Student: The site on this bacterial dihydrodipicolinate reductase N-terminal domain-containing protein is largely hydrophobic, with helix and strand side chains bordered by polar residues. How does a nanobody cover such a surface and still satisfy the polar groups around it?

The target is: MKKNIVKIGLIGFGKTGKAVASVLLQNKNFSLKWVMKRSHTLENRNTAEYLGIDSDETGRIYSSETTPIAELLDSQPVDVIIDFSSGTGIYTYG

The starting nanobody is: QVQLQESGGGLVQAGGSLRLSCAASGTISSLNIMGWYRQAPGKEREFVAAIGSGGGTAYADSVKGRFTISRDNAKNTVYLQMNSLKPEDTAVYYCAVLDIDIRGGGAEHYWGQGTQVTVSS

This is the structural model for those sequences.
């Protein structure tokens, strides 16, 4: 039975987003497939490497100004989206 | 549906210690992240610390080395041990739970009512 890894997409990469990403990357039951933020800062960086987490995860940071979220969802489907952009964030989705 | 109850706040002298607790009740998935945020008067709520059900942790730079987050999964309770307290740590501290819902494809955020921590100089 191999279905125990939950694939996650993360929207928002401020202080809270970075903290949640760090927690997820430290848990083998999660795979952080991608992070989406609005700006181009950190674009294409490996998320685990940037956060200094020892992980084999290859997920990268994307900019919504470069990659429409619909394209990312199609190419890298996930089980769960965690969204930190509503209420306090400046991120928008298509 | 999750309810959160904070306790352990109070008044303490600078250099002192406090331990906050937050018990979660109701239906919570086995995949969750519990944490603490704080809000000082006139400031925005800021992240303090988080811990996942699998044990991974994250801390704000301003508290790293002084605060320790831990959890008791059997009790669905998160703790924040706060040492070497400074007047700048004065705030209302809020417990938060991010409950990861595989079936719904998203996550639900739950917040406690907050507990006051006051650090006197």
């Amino acid at each position: 039975m191999k279905k125990n890894i939950v694939k996650i997409g993360l929207i928002g990469f401020g202080k809270t987003g970075k903290a949640v990403a760090s927690v997820l990357l430290q848990n083998k039951n999660f795979s952080l497939k991608w992070v989406m933020k609005r700006s181009h800062t950190l674009e294409n960086r490996n998320t685990a490497e940037y956060l200094g987490i020892d992980s084999d995860e290859t997920g990268r940071i994307y900019s919504s100004e470069t990659t429409p979220i619909a394209e990312l969802l199609d190419s890298q489907p996930v089980d769960v989206i965690i969204d930190f952009s509503s209420g306090t964030g400046i991120y928008t989705y298509g | 549906q999750v309810q959160l109850q904070e306790s352990g706040g109070g008044l303490v002298q600078a250099g002192g210690s406090l331990r906050l607790s937050c018990a979660a009740s109701g239906t919570i998935s086995s995949l969750n992240i519990m944490g603490w945020y704080r809000q000082a008067p006139g400031k925005e709520r800021e992240f303090v610390a988080a811990i996942g059900s699998g044990g991974g942790t994250a801390y704000a730079d301003s508290v790293k080395g002084r605060f320790t987050i831990s959890r008791d999964n059997a009790k669905n309770t998160v703790y924040l041990q706060m040492n070497s307290l400074k007047p700048e740590d004065t705030a209302v501290y809020y417990c938060a739970v991010l409950d990861i819902d595989i079936r719904g494809g998203g996550a639900e955020h739950y917040w406690g009512q907050g507990t006051q921590v006051t650090v006197s100089s």

Tutor: Consider each edit against the parent, meaning the best design so far. All the structures and binding outcomes here are predicted by computation, and none is measured. Residues are numbered sequentially along each chain, without an antibody numbering scheme.

Student: What does Gly54Asp do in the binder's CDR2?

Tutor: Predicted binding is improved. Glycine only grazes the target's Asn27, whereas aspartate rests against it. A short polar side chain plausibly suits this polar loop residue, and the mutant becomes the parent.

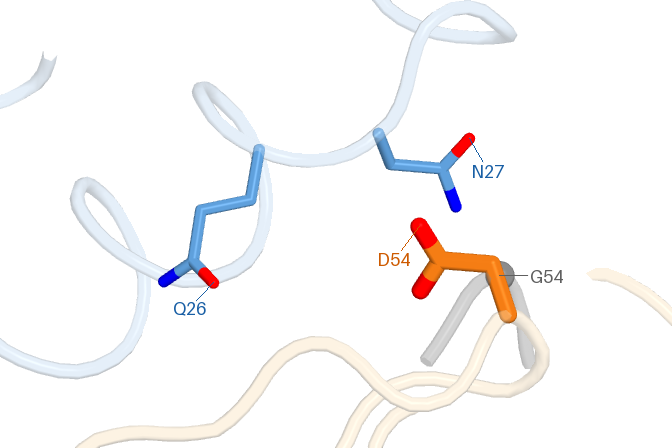
Gly54Asp beside the target's Gln26 and Asn27, with the old side chain gray, the new one orange and target residues blue. Only one of the repeated predictions is pictured each time, with dashes for its possible hydrogen bonds; the text follows the consensus of the predictions, so the two can differ.

Student: And Ile100Arg, in CDR3?

Tutor: It is predicted to be severely damaging. Isoleucine lies against the target's Phe30, Val80 and Ile82, while the mutant has no reliable docked structure. Burying a long, charged side chain in that greasy patch is probably too costly.

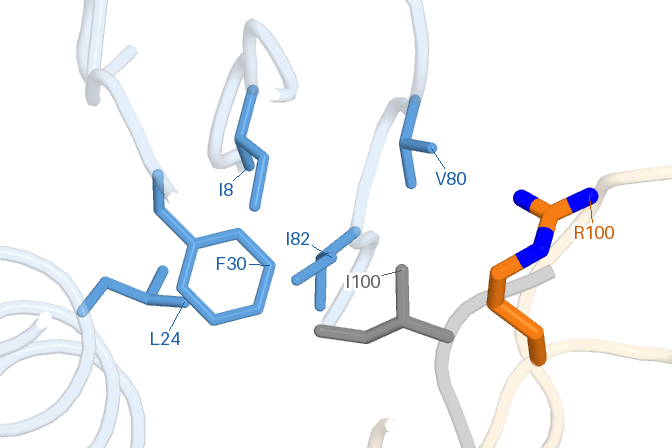
Ile100Arg laid onto the parent's pose, near the target's Phe30, Val80 and Ile82.

Student: How does Gly105Ser fare in the same loop?

Tutor: Predicted binding is essentially unchanged. Glycine makes a backbone-to-backbone hydrogen bond with the target's Ile81; serine's backbone bonds to the target's Thr92 instead. The binder's Leu31 also gains contact with target Asn29, and its His109 with target Ile90. These changes seem to balance out, and the parent keeps glycine.

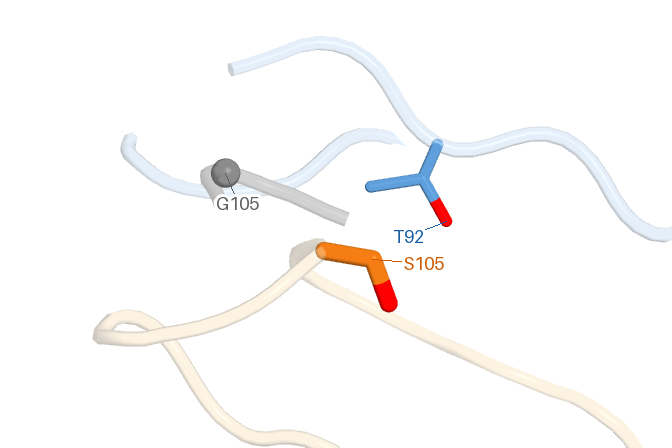
Gly105Ser near the target's Thr92, with the old binder laid onto the new pose.

Student: What about Ala58Leu, back in CDR2?

Tutor: That mutant falls far behind in the prediction. The small alanine sits against Ala19 on the target's helix, and with leucine the complex cannot be modelled confidently. The likely trouble is too little room where the two surfaces meet.

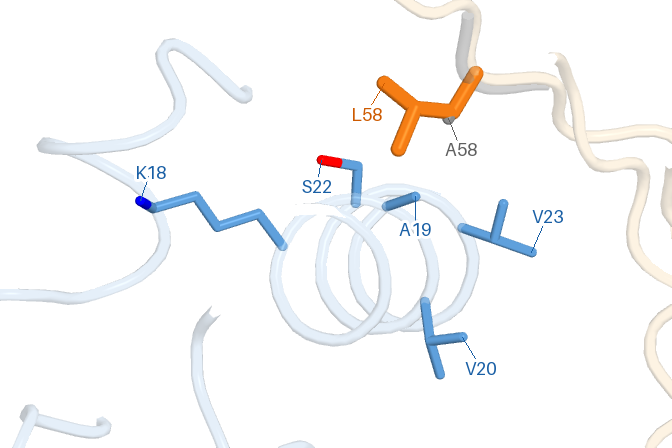
Ala58Leu laid onto the parent's pose, near the target's Ala19, Ser22 and Val23.

Student: Leu31Ile swaps one isomer for another in CDR1. What happens?

Tutor: Predicted binding is sharply reduced. Both residues touch the target's Phe30, so the contacts do not explain it. Isoleucine branches closer to the backbone, which might disturb the loop's shape, but that is conjecture.

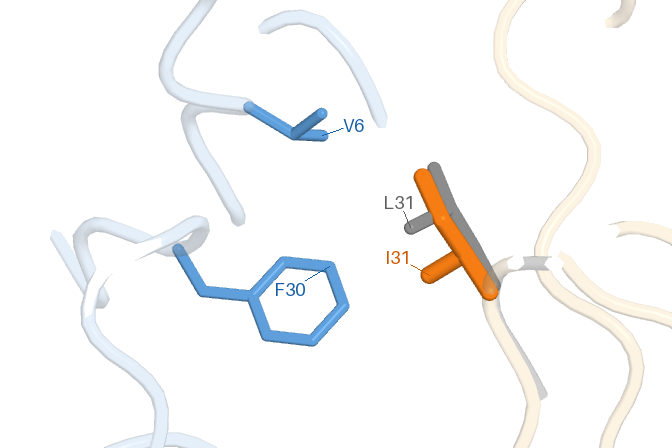
Leu31Ile beside the target's Val6 and Phe30.

Student: What comes of Ile33Tyr, also in CDR1?

Tutor: It is predicted to be very harmful. Isoleucine nestles against Val23 and Leu24 on the target's helix, and the tyrosine mutant finds no dependable binding arrangement. A broad, rigid ring with a hydroxyl may simply not fit there.

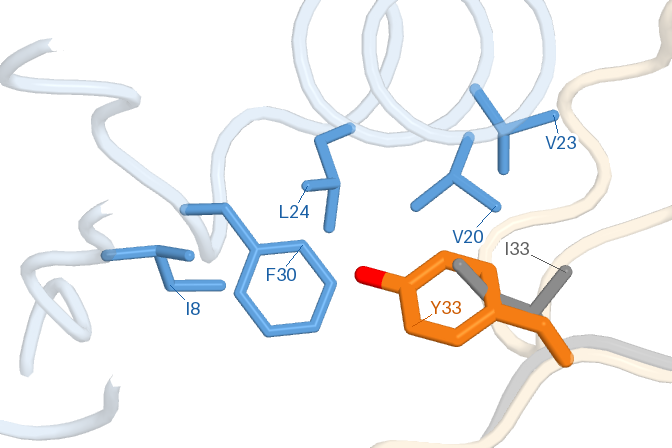
Ile33Tyr laid onto the parent's pose, near the target's Val20, Val23 and Leu24.

Student: And Ile33Glu at the same position?

Tutor: It scores far below the parent in the prediction, again with no trustworthy pose. The target's Val23 and Leu24 offer isoleucine a hydrocarbon surface, but offer a carboxylate nothing to replace the water it would shed. This position appears to demand both the right shape and a nonpolar side chain.

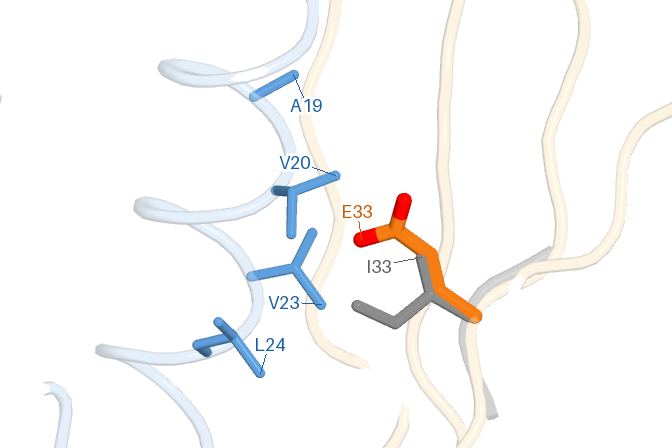
Ile33Glu laid onto the parent's pose, near the target's Val23 and Leu24.

Student: What does Gly106Arg do in CDR3?

Tutor: It is predicted to be advantageous. Glycine merely brushes the target's Val80 and Ile81, while arginine forms a salt bridge with the target's Asp83. Next door, the binder's Ala107 gains a backbone-to-backbone hydrogen bond with target Ile81 and contact with target Ile82. The benefit could come from the charge pair or from the loop settling along the strand. This mutant is now the parent, carrying Gly54Asp/Gly106Arg.

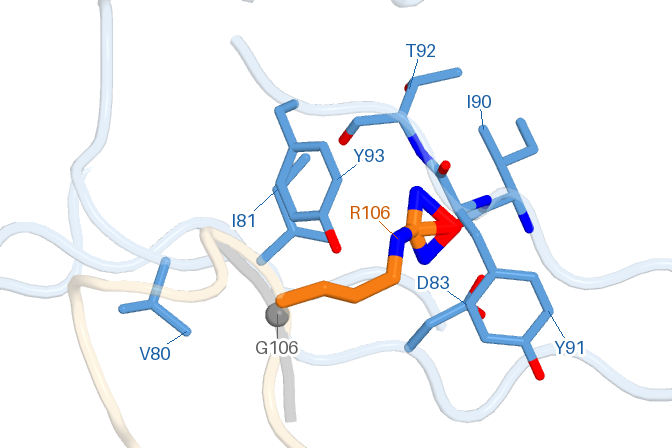
Gly106Arg near the target's Val80, Ile81 and Asp83.

Student: How about Ala58Gly?

Tutor: Predicted binding is reduced. Alanine's contact with the target's Ala19 disappears, leaving glycine only a glancing touch on target Val23, and the binder's Leu98 loses target Val20. Taken with the leucine result, this suggests a space that one methyl group fills well.

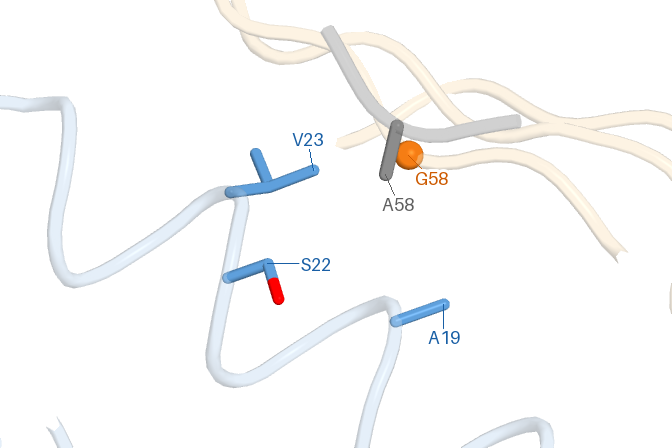
Ala58Gly beside the target's Ala19, Ser22 and Val23.

Student: And nearby Gly56Thr?

Tutor: It comes out behind in the prediction. Threonine presses against the target's Val23 and Gln26, which glycine only skims. The binder's Asp54 also gains a hydrogen bond to target Asn27, and its Leu31 reaches target Asn29. However, the backbone of binder Thr57 loses its hydrogen bond to target Gln26. Glycine may permit a close approach or backbone shape worth more than the added contacts.

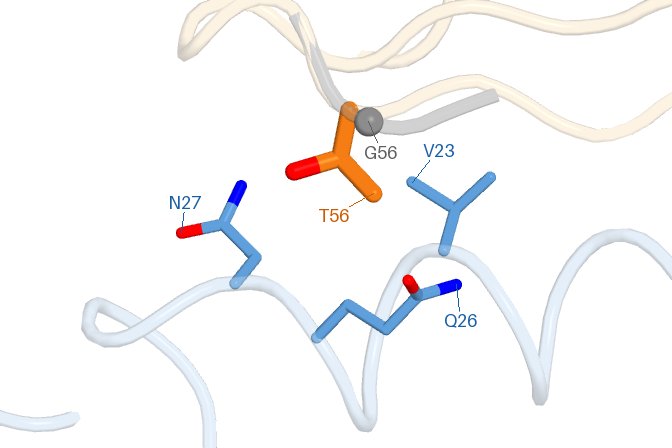
Gly56Thr beside the target's Val23, Gln26 and Asn27.

Student: What happens with Arg106Leu?

Tutor: The edit is predicted to be harmless, with no real gain. The salt bridge to the target's Asp83 goes, and leucine leans on the target's Ile81 instead. So the charge pair looks dispensable, perhaps because hydrophobic contact along the strand can stand in for it. The parent retains arginine.

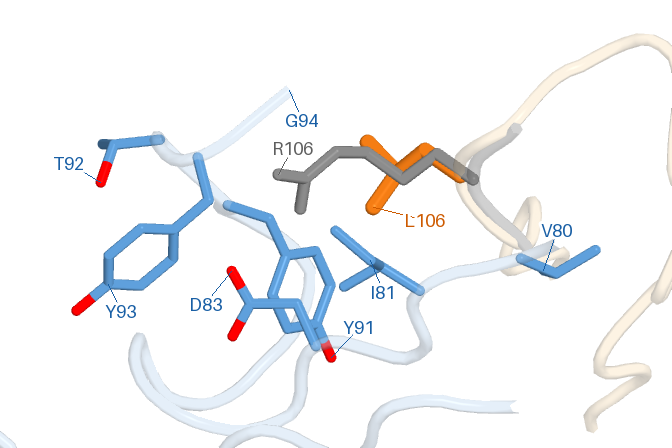
Arg106Leu near the target's Ile81 and Asp83.

Student: What about Asp101Trp, in CDR3?

Tutor: It is predicted to be harmful. Tryptophan makes no more than aspartate's faint contact with the target's Val80, while the neighbouring binder Ile100 loses target Ile82. The large ring seems to add no useful surface and may pull the loop out of position.

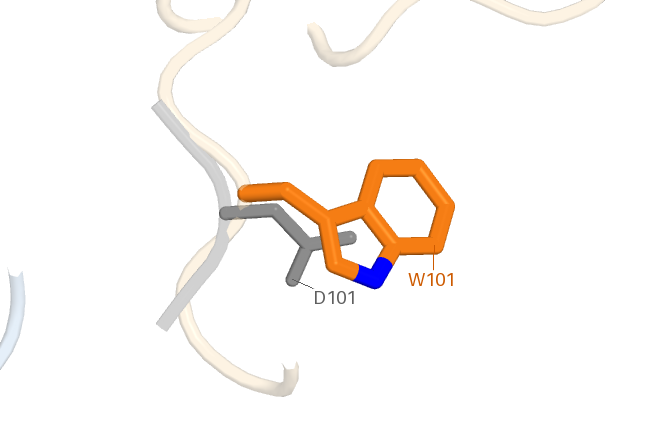
Asp101Trp, with no target residue close enough to be drawn.

Student: And Ile100Leu?

Tutor: This mutant scores below the parent in the prediction. Leucine keeps isoleucine's contacts with the target's Phe30 and Ile82 but misses Val80. Its predicted cost is smaller than arginine's, suggesting that hydrophobicity matters here and that isoleucine's branching completes the fit.

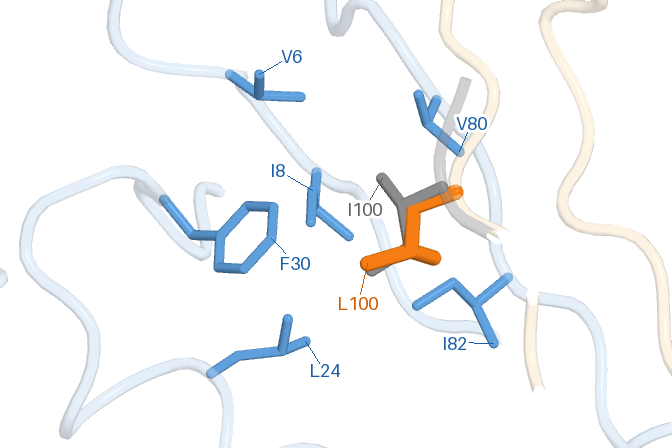
Ile100Leu among the target's Phe30, Val80 and Ile82.

Student: How does Ser53Thr fare in CDR2?

Tutor: It is predicted to be tolerated, leaving the design about level. Either small hydroxyl side chain lies at the fringe of the target's Asn27, so the extra methyl probably has little to do. The binder's Leu31 picks up target Val6, and its Trp111 picks up target Tyr91, without an evident benefit. Serine stays.

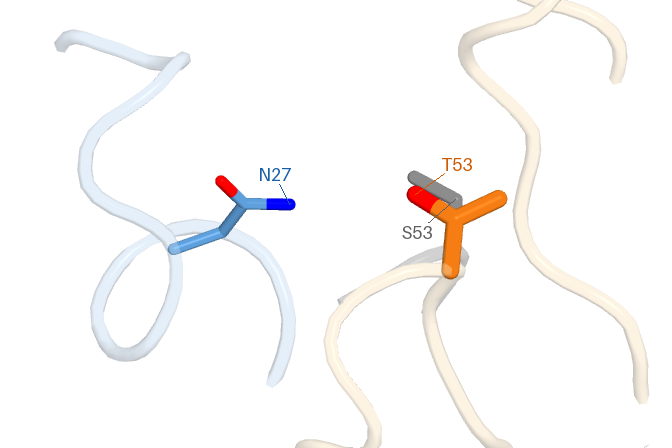
Ser53Thr near the target's Asn27.

Student: What does Ala107Arg do in CDR3?

Tutor: Predicted binding is greatly reduced. Arginine still touches the target's Ile82, as alanine does, but the backbone-to-backbone hydrogen bond with target Ile81 is gone. Accommodating the long side chain probably pushes the binder's backbone away from the strand.

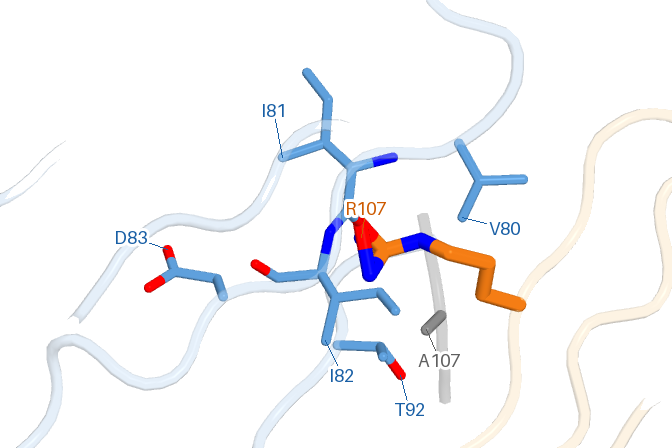
Ala107Arg beside the target's Ile81, Ile82 and Asp83.

Student: What about Leu31Ile on the present parent, which has Arg106?

Tutor: It again lands far behind in the prediction. Contact with the target's Phe30 persists, and the binder's Asp54 gains a hydrogen bond to target Asn27. Yet CDR3 loosens: binder Ile102 loses target Val80, Arg106 loses its salt bridge to target Asp83, and Ala107 loses its backbone bond to target Ile81. The shape at position 31 may influence how the other loops sit, although the earlier mutant fares badly without such losses.

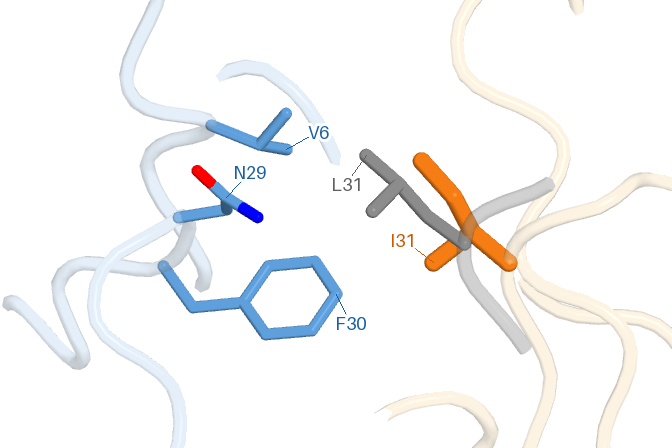
Leu31Ile near the target's Val6, Asn29 and Phe30.

Student: And Ile33Leu?

Tutor: It is predicted to be damaging, though less so than tyrosine or glutamate. Isoleucine contacts the target's Val23 and Leu24, whereas leucine shifts to Val20 and Val23. The binder's Leu98 meanwhile loses target Val20. Leucine seems to take over its neighbour's spot while leaving part of its own uncovered.

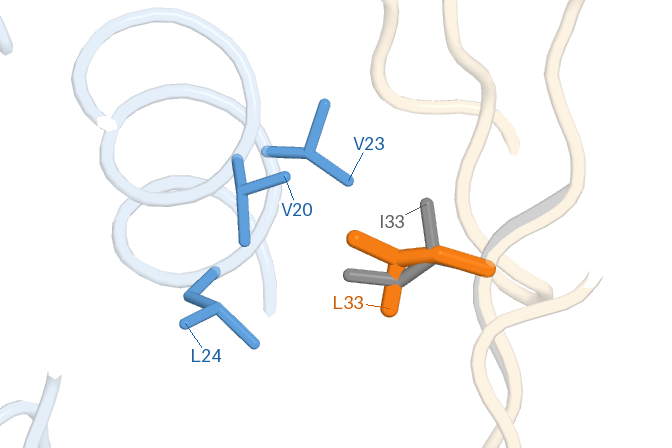
Ile33Leu beside the target's Val20, Val23 and Leu24.

Student: How does Arg106Tyr compare?

Tutor: Predicted binding is reduced. Tyrosine gives up the salt bridge with the target's Asp83 and lies against the target's Tyr93. Leucine forfeits that bridge without a predicted penalty, so its loss alone is an unlikely explanation. Arginine and leucine both engage the target's strand, which the ring may serve less well.

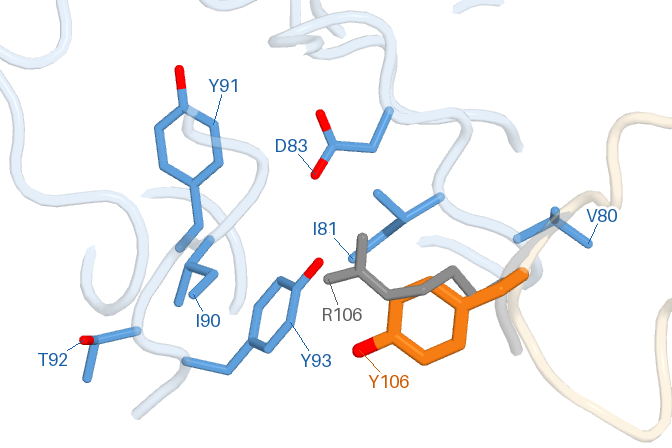
Arg106Tyr near the target's Ile81, Asp83 and Tyr93.

Student: What does Gly56Arg do?

Tutor: It scores below the parent in the prediction. Where glycine lightly touches the target's Val23 and Gln26, arginine lies along Gln26, and the binder's Asp54 gains a hydrogen bond to target Asn27. As with threonine, though, binder Thr57 loses its backbone bond to target Gln26. Such different side chains sharing that loss suggests that this spot suits having none.

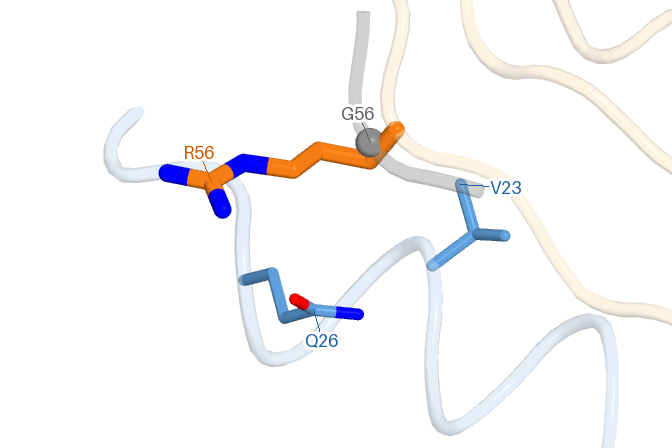
Gly56Arg beside the target's Val23 and Gln26.

Student: Which design is best overall?

Tutor: The one carrying Gly54Asp/Gly106Arg, which comes out far ahead of the starting nanobody in the prediction and has a confidently modelled interface.

Its sequence is: QVQLQESGGGLVQAGGSLRLSCAASGTISSLNIMGWYRQAPGKEREFVAAIGSDGGTAYADSVKGRFTISRDNAKNTVYLQMNSLKPEDTAVYYCAVLDIDIRGGRAEHYWGQGTQVTVSS

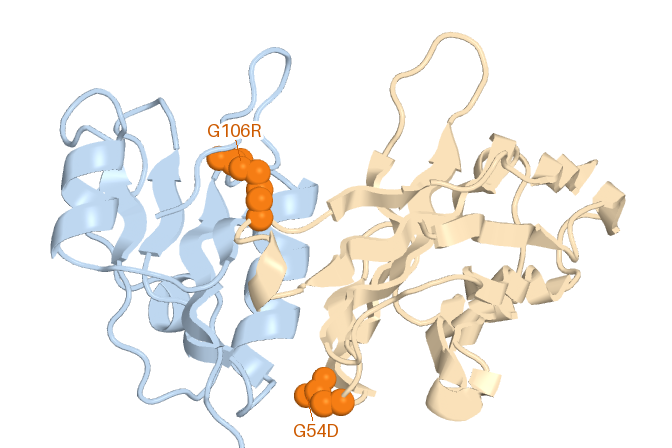
The whole final complex, with the target pale blue, the binder pale orange and the side chains that differ from the start as orange spheres.

Student: So what does this target want from a binder?

Tutor: The predictions favor a closely fitted hydrophobic centre. That means binder Leu31 against target Phe30, Ile33 against the target's Val23 and Leu24, and Ile100 against its Phe30, Val80 and Ile82. The binder's Tyr37, Phe47, Leu98, Ile102 and His109 add further contacts, though no edit tests them.

They also favor small residues where the chains approach closely. On the binder, Ala58 meets target Ala19, Gly56 appears to preserve the neighbouring backbone bond to target Gln26, and Ala107 pairs its backbone with target Ile81. Toward the edges, they favor aspartate at binder position 54, beside target Asn27, and at 106 either arginine reaching target Asp83 or leucine touching target Ile81.

They disfavor charge in the hydrophobic centre, bulk at the binder's tight positions, stripping Ala58 to glycine, and the aromatic rings tried at 33, 101 and 106. Even exchanging leucine and isoleucine at binder positions 31, 33 or 100 reduces predicted binding, so this surface appears to select for shape as well as hydrophobicity.